The target was the small subunit of acetolactate synthase from Planctomycetota, the regulatory partner of an enzyme in branched-chain amino acid synthesis.

Target sequence: MKHTISGLVKNRPGILAQVVGVFKKCDVNIKSVAVSETDSFDASRLTIVVEGQSKEVRNVTERMRTVRDVLDIDDLSRQEFVDRELALVKVDFSPEEFSQLTQTAEVFGAKVLAMGKKTISFEIVGDEDRVDAFISALNPFGIRSLARSGLVALKRGDEV

The starting design was a minibinder of 64 residues with two helices: HRKIDEKLWKKFKKKRRKAHRKFLEKLAKGDEKDDDKHYEEYKKEYRKIFKEFLKEIQEDLKKQ

The two are predicted to dock like this:
Amino acid sequence: MKHTISGLVKNRPGILAQVVGVFKKCDVNIKSVAVSETDSFDASRLTIVVEGQSKEVRNVTERMRTVRDVLDIDDLSRQEFVDRELALVKVDFSPEEFSQLTQTAEVFGAKVLAMGKKTISFEIVGDEDRVDAFISALNPFGIRSLARSGLVALKRGDEV
Amino acid sequence: HRKIDEKLWKKFKKKRRKAHRKFLEKLAKGDEKDDDKHYEEYKKEYRKIFKEFLKEIQEDLKKQ
Repeated sequence: MKHTISGLVKNRPGILAQVVGVFKKCDVNIKSVAVSETDSFDASRLTIVVEGQSKEVRNVTERMRTVRDVLDIDDLSRQEFVDRELALVKVDFSPEEFSQLTQTAEVFGAKVLAMGKKTISFEIVGDEDRVDAFISALNPFGIRSLARSGLVALKRGDEV
Repeated sequence: HRKIDEKLWKKFKKKRRKAHRKFLEKLAKGDEKDDDKHYEEYKKEYRKIFKEFLKEIQEDLKKQ
């Protein structure tokens, strides 16, 4: 099962390495990591997407709570949340494919960022499922380059 | 270029959220060892909702 983990950490040297070290020790496969400062400059939010069983993920989150500079950690997979990811996708194209590529981008709400002689580059912003679906729709054209920001997520409703 | 109909996006988001809430209820009521089963059921339902959405988008584009 995929798990979306959200946490708040203090901005201290080495905190990211400690966090990643917990996942390594628990042998949990990390799919993505996103971390940035919050509106408080001394705290950062991290969003970590992992693949694993709920027991394994619970062991990770419990161990993470013992780390001094980990202020909060939650497995969002058991509650409602909002999520977004930005991806940049460069695809090979021929003139015959241009109309189909631009129609596909419009269906998914993606933007054309750049065009070369043999390539077209897209930006997509959306939830994880929309970004994954757009990338899958582009596969038949030949993806030359893909860069993903990693998922960011917040609890839905009034909770932090 | 035309934007995708906001009404179709709103309908899709509503159906997805409803399917997700059913999944969350099953997680809350069930044994943890069944979480993967419930997740796969949710992903199947999500794929059906998404296929319907794409069909509606394609039909809307043909009317243009």

At one end of the site lay the target's M1 and K2 and a polar loop carrying R78, Q79 and E80. At the other, target helices presented the hydrophobic V107, F108 and A133 beside the charged D129 and R130. Nothing was measured in a laboratory, and every structure and effect on binding was computed.

The first mutant changed K to E at position 43, in the binder's second helix, and predicted binding improved. The lysine had made no steady contact, whereas the glutamate packed against the target's M1 and hydrogen-bonded to the backbone of K2. A carboxylate can accept a backbone hydrogen bond, and probably suited this positively charged end of the target chain. The pose also shifted, bringing the binder's F12 against the target's D129. The mutation was kept.

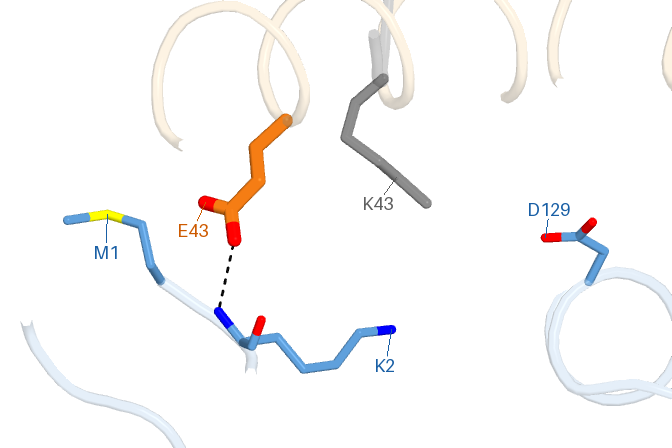
K to E at position 43 near the target's M1, K2 and D129, with the old side chain gray, the new one orange and target residues blue. Only one of the repeated predictions is pictured each time, with dashes for its possible hydrogen bonds; the text counts only contacts that most of the models share.

Against this new best design, H to K at position 20 was predicted to tie. Both side chains in this first-helix position only grazed the target's S77, Q79 and E80. The added positive charge found no salt bridge, and the histidine stayed.

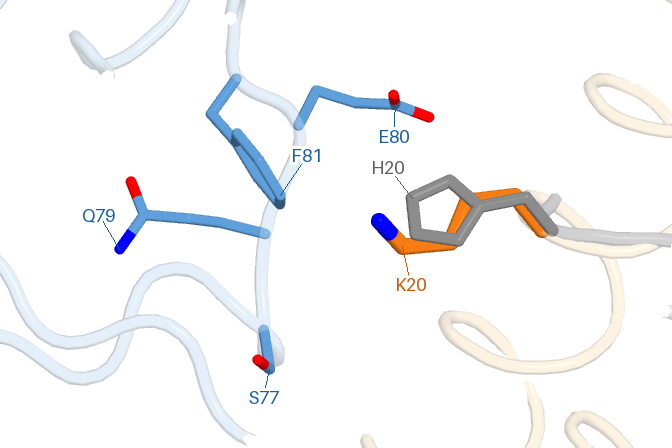
H to K at position 20, with the target's S77, Q79, E80 and F81.

Swapping R to K at position 16 and Y to H at position 46 gave a stronger binder in the prediction. These residues approached the target's D129 from different helices. Lysine preserved the arginine's salt bridge and packing, while histidine kept the tyrosine's hydrogen bond but lost its packing. The binder's F50 now also reached D129. Smaller partners may have fitted better around the aspartate, though neither mutation could be credited alone. Both were carried forward.

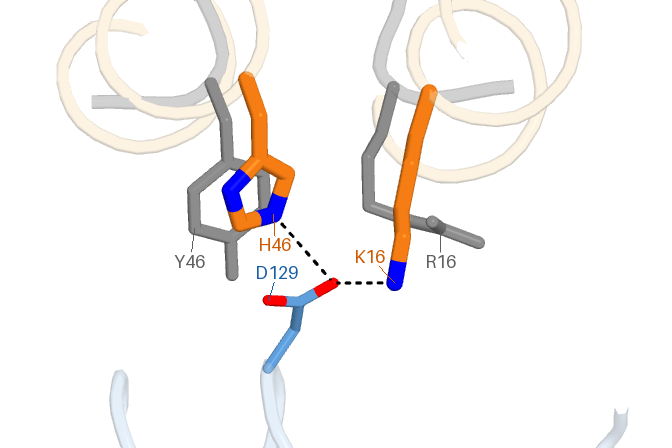
R to K at position 16 and Y to H at position 46, with the target's D129.

With H to K at position 20 and Y to F at position 39, predicted binding held steady. K20 hydrogen-bonded to the backbone of the target's Q79. In the second helix, F39 still lay against the target's M1 and H3, but without a hydroxyl it packed on S77 instead of hydrogen-bonding to it. Neither mutation was kept.

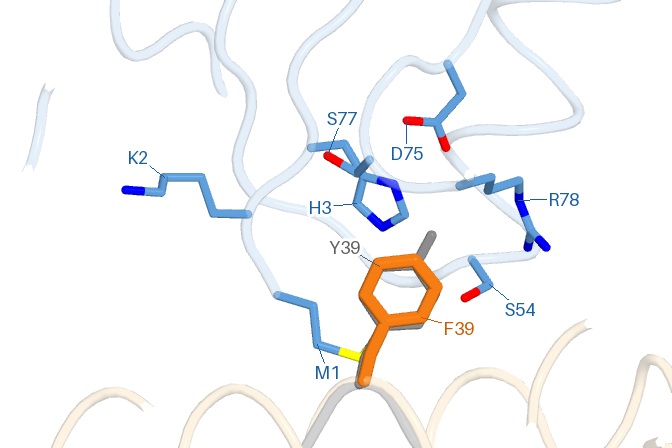
Y to F at position 39, with target residues including M1, H3 and S77.

A mutant combining K to R at position 14 with Y to F at position 39 was expected to match the best design so far. Neither basic residue at position 14 touched the target steadily, and F39 again traded the hydrogen bond to the target's S77 for packing. The pair was set aside.

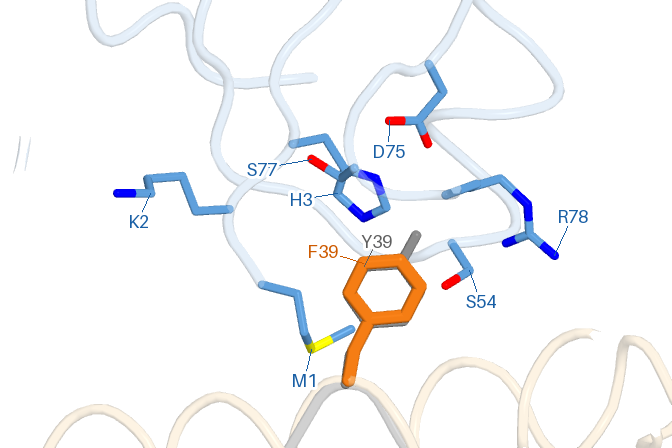
Y to F at position 39, beside the target's M1, H3 and S77.

Introducing D to V at position 5 and D to Y at position 60 strengthened modelled binding. D5, in the first helix, had pressed a charged group against the target's V107, and valine offered a hydrocarbon surface instead. D60, in the second helix, had made no steady contact, whereas the tyrosine reached V107 too. The binder's W9 also gained packing against the target's F108. Better hydrophobic cover of this patch plausibly explained the gain, although the two contributions could not be separated. Both mutations were adopted.

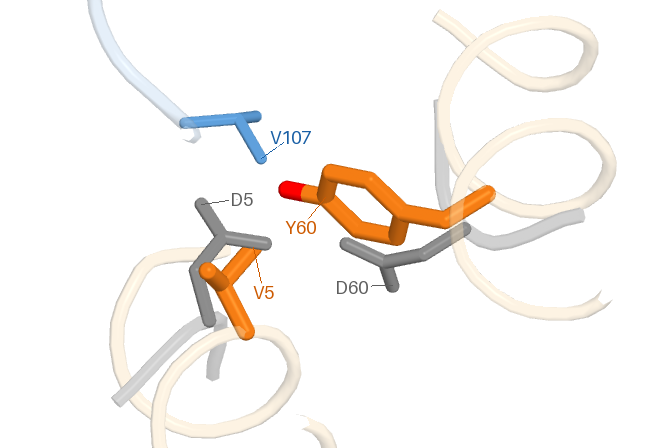
D to V at position 5 and D to Y at position 60, with the target's V107.

For F to Y at position 23 with F to P at position 53, the prediction was a large loss of binding. Either ring at position 23 only brushed the target's S77. F53 had been in marginal contact with the target's A133, and proline made no steady contact. Proline lacks a backbone amide hydrogen and may have distorted the second helix, where Y39 lost its hydrogen bond to the target's S77 and E43 its packing on M1. The tyrosine could also have contributed, and both were dropped.

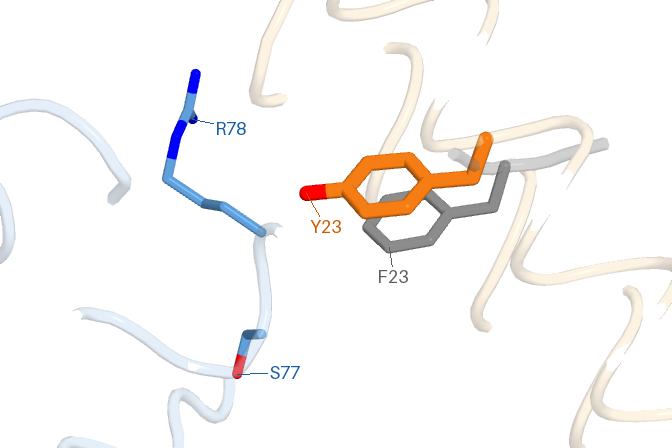
F to Y at position 23, with the target's S77 and R78.

Compared with the best design so far, F to L at position 23 and L to R at position 27 were predicted to bind far more weakly. L23 hardly touched the target. L27 had packed against the target's R78, and arginine replaced that packing with a backbone hydrogen bond while bringing a like charge close. The binder's L24 lost its packing on R78, and D35 its salt bridge to it. Disruption around R78 was a plausible cause, but both mutants that replaced F23 had fared badly, so that ring may have supported the binder's fold. Neither mutation was retained.

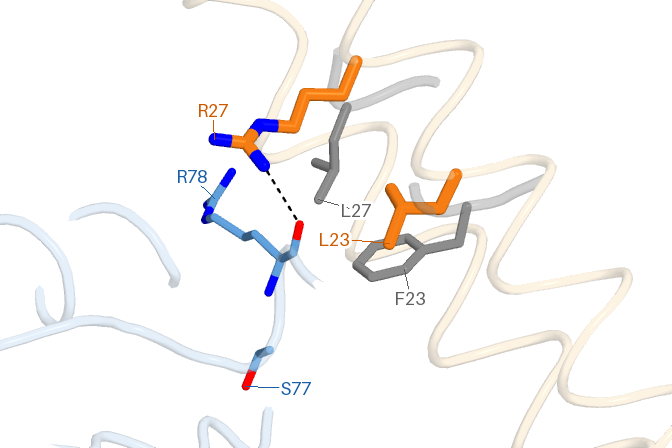
L to R at position 27 and F to L at position 23, with the target's S77 and R78.

Changing F to L at position 53 left the binder with higher predicted affinity. Leucine gave up the ring's faint touch on the target's A133 and made no steady contact, so the benefit was presumably indirect. The binder's W9 gained packing on the target's D129 and A133, and E6 formed a salt bridge with R130, though some packing was lost elsewhere. Unlike proline, leucine favors a helix, and it may have let its neighbors settle better. This became the best design so far.

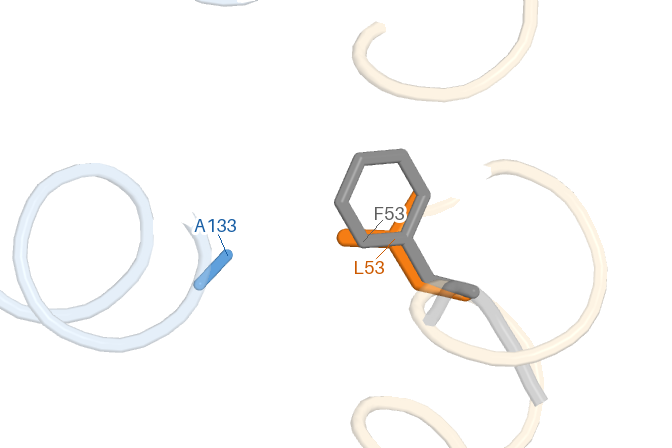
F to L at position 53, with the target's A133.

On its own, Y to F at position 39 left computed binding unchanged. The ring still covered the target's M1 and H3, and packing on S77 replaced the hydrogen bond. This suggested that the hydroxyl was dispensable, but with no gain the tyrosine remained.

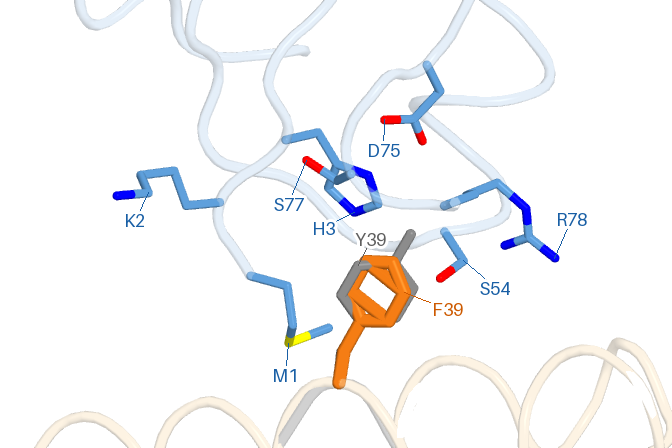
Y to F at position 39, shown with the target's M1, H3 and S77.

Tried on the updated design, H to K at position 20 with Y to F at position 39 produced another predicted tie. K20 again bonded to the backbone of the target's Q79. The binder's L24 gained packing on the target's E80 while R21 lost its salt bridge there, changes that may have offset each other. The pair was not adopted.

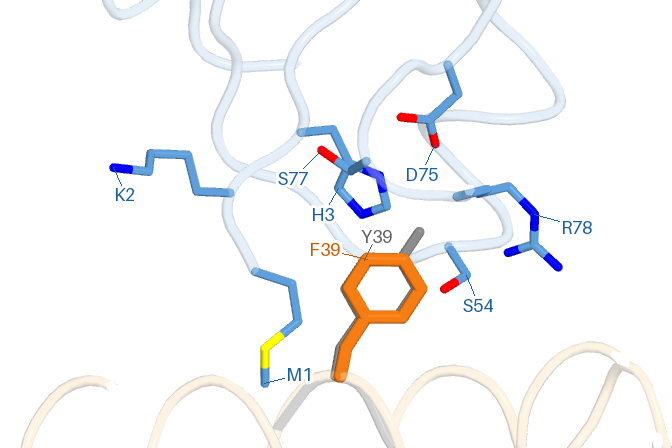
Y to F at position 39, near the target's M1, H3 and S77.

Putting in H to K at position 20 alone gave an equally good binder in the model. The lysine now hydrogen-bonded to the backbone of both S77 and Q79 on the target. Such bonds from a flexible side chain may barely repay the cost of displacing water, and the histidine was kept.

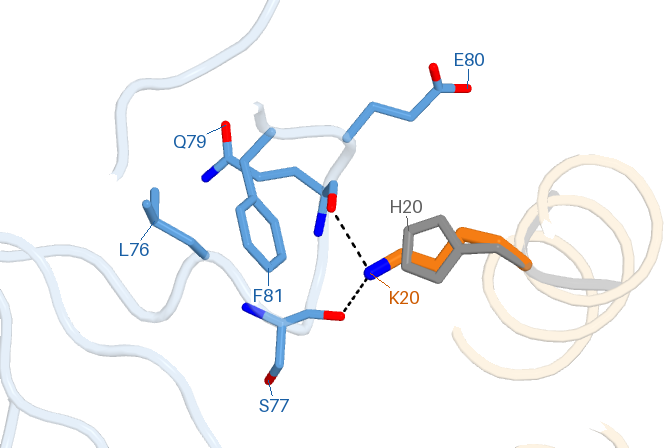
H to K at position 20, with target residues including S77, Q79 and E80.

After K to A at position 10, predicted binding stayed level. Neither residue in this first-helix position contacted the target steadily, so trimming the side chain apparently cost nothing. The mutation was not kept.

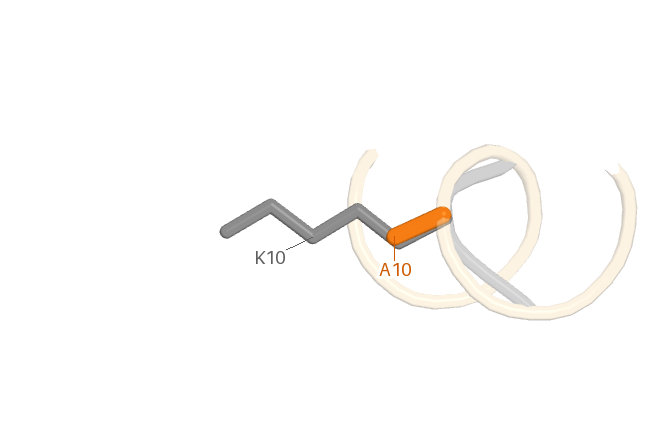
K to A at position 10, with no target residue close enough to draw.

Set against the best design so far, E to Q at position 52 was modelled as about equal. It removed a second-helix charge that had no steady partner on the target, and glutamine found none either. The glutamate stayed.

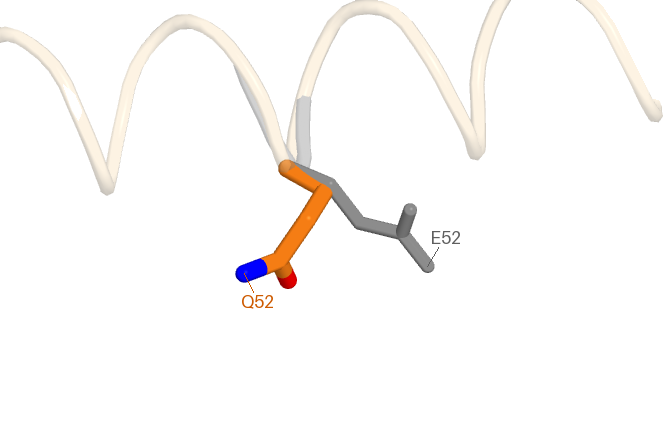
E to Q at position 52, with no target residue in range to draw.

Substituting F to V at position 12 and I to V at position 57 made a much weaker binder, according to the prediction. F12 had packed against the target's D129, a contact the short valine lost. V57 kept the isoleucine's contact with the target's F108 and added V107. The binder's W9 lost its packing on D129 and A133, and E6 its salt bridge to R130. Losing the large ring seemed the likelier cause, though the mutations were not tried separately. Both were discarded.

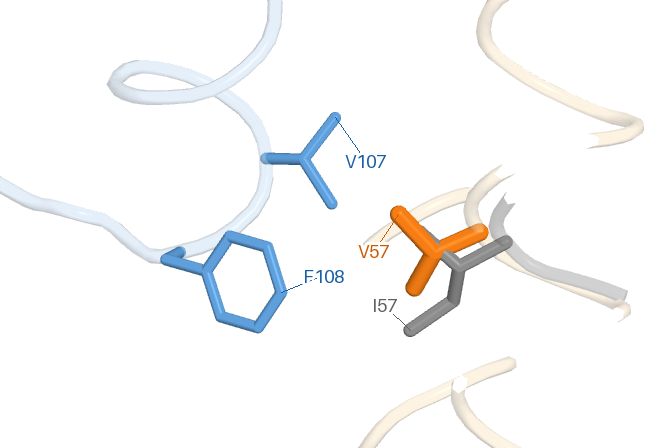
I to V at position 57, with the target's V107 and F108.

With L to I at position 8, expected binding was about the same. Neither side chain touched the target steadily. The binder's W9 and E6 lost the same contacts as in the preceding mutant, while others formed, so those losses alone probably did not explain that mutant's decline. The leucine was retained.

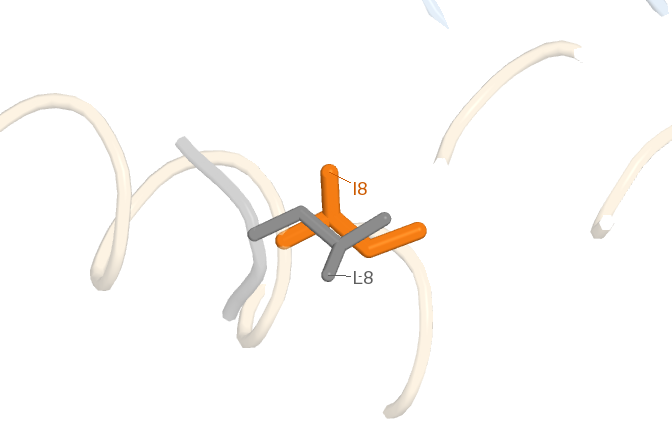
L to I at position 8, with no target residue near enough to draw.

Finally, K to E at position 33 was predicted to draw level with the best design so far and was left out. Unlike the same charge reversal at position 43, it gave the second helix no steady target contact.

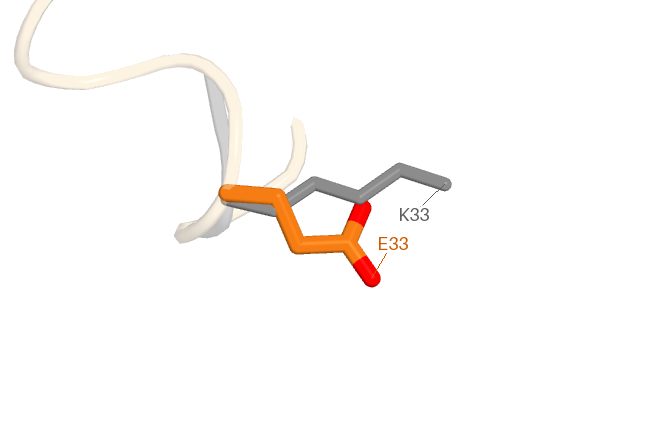
K to E at position 33, with no target residue close enough to show.

The best design overall carried V5, K16, E43, H46, L53 and Y60. It was predicted to bind far better than the start, with a confidently modelled interface, although Y60 no longer made a steady contact.

Final sequence: HRKIVEKLWKKFKKKKRKAHRKFLEKLAKGDEKDDDKHYEEYEKEHRKIFKELLKEIQEYLKKQ

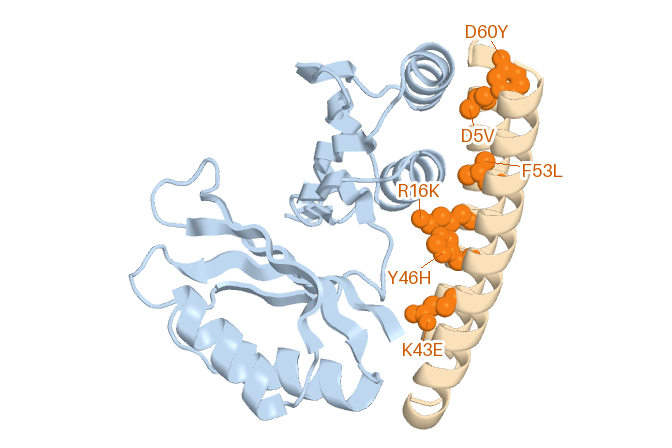
The whole final complex, with the target pale blue, the binder pale orange and side chains that differ from the start as orange spheres.

The predictions favored hydrophobic cover over the target's V107, F108 and A133, supplied by the binder's V5, W9, F50, L54, I57 and L61, with leucine nearby at position 53. Around the target's D129, they favored a large ring at binder position 12, a positive charge at 16 and a hydrogen-bonding side chain at 46. The target's M1, K2 and H3 suited an aromatic ring at binder position 39, with or without a hydroxyl, and a glutamate at 43. The target's R78 was held by the binder's leucines at 24 and 27 and aspartate at 35.

Judging from paired mutations, the changes to avoid were proline in the second helix, a positive charge beside the target's R78, and replacement of the binder's F12 or F23. Extra backbone hydrogen bonds from position 20 brought no predicted gain, and neither did most mutations away from the interface.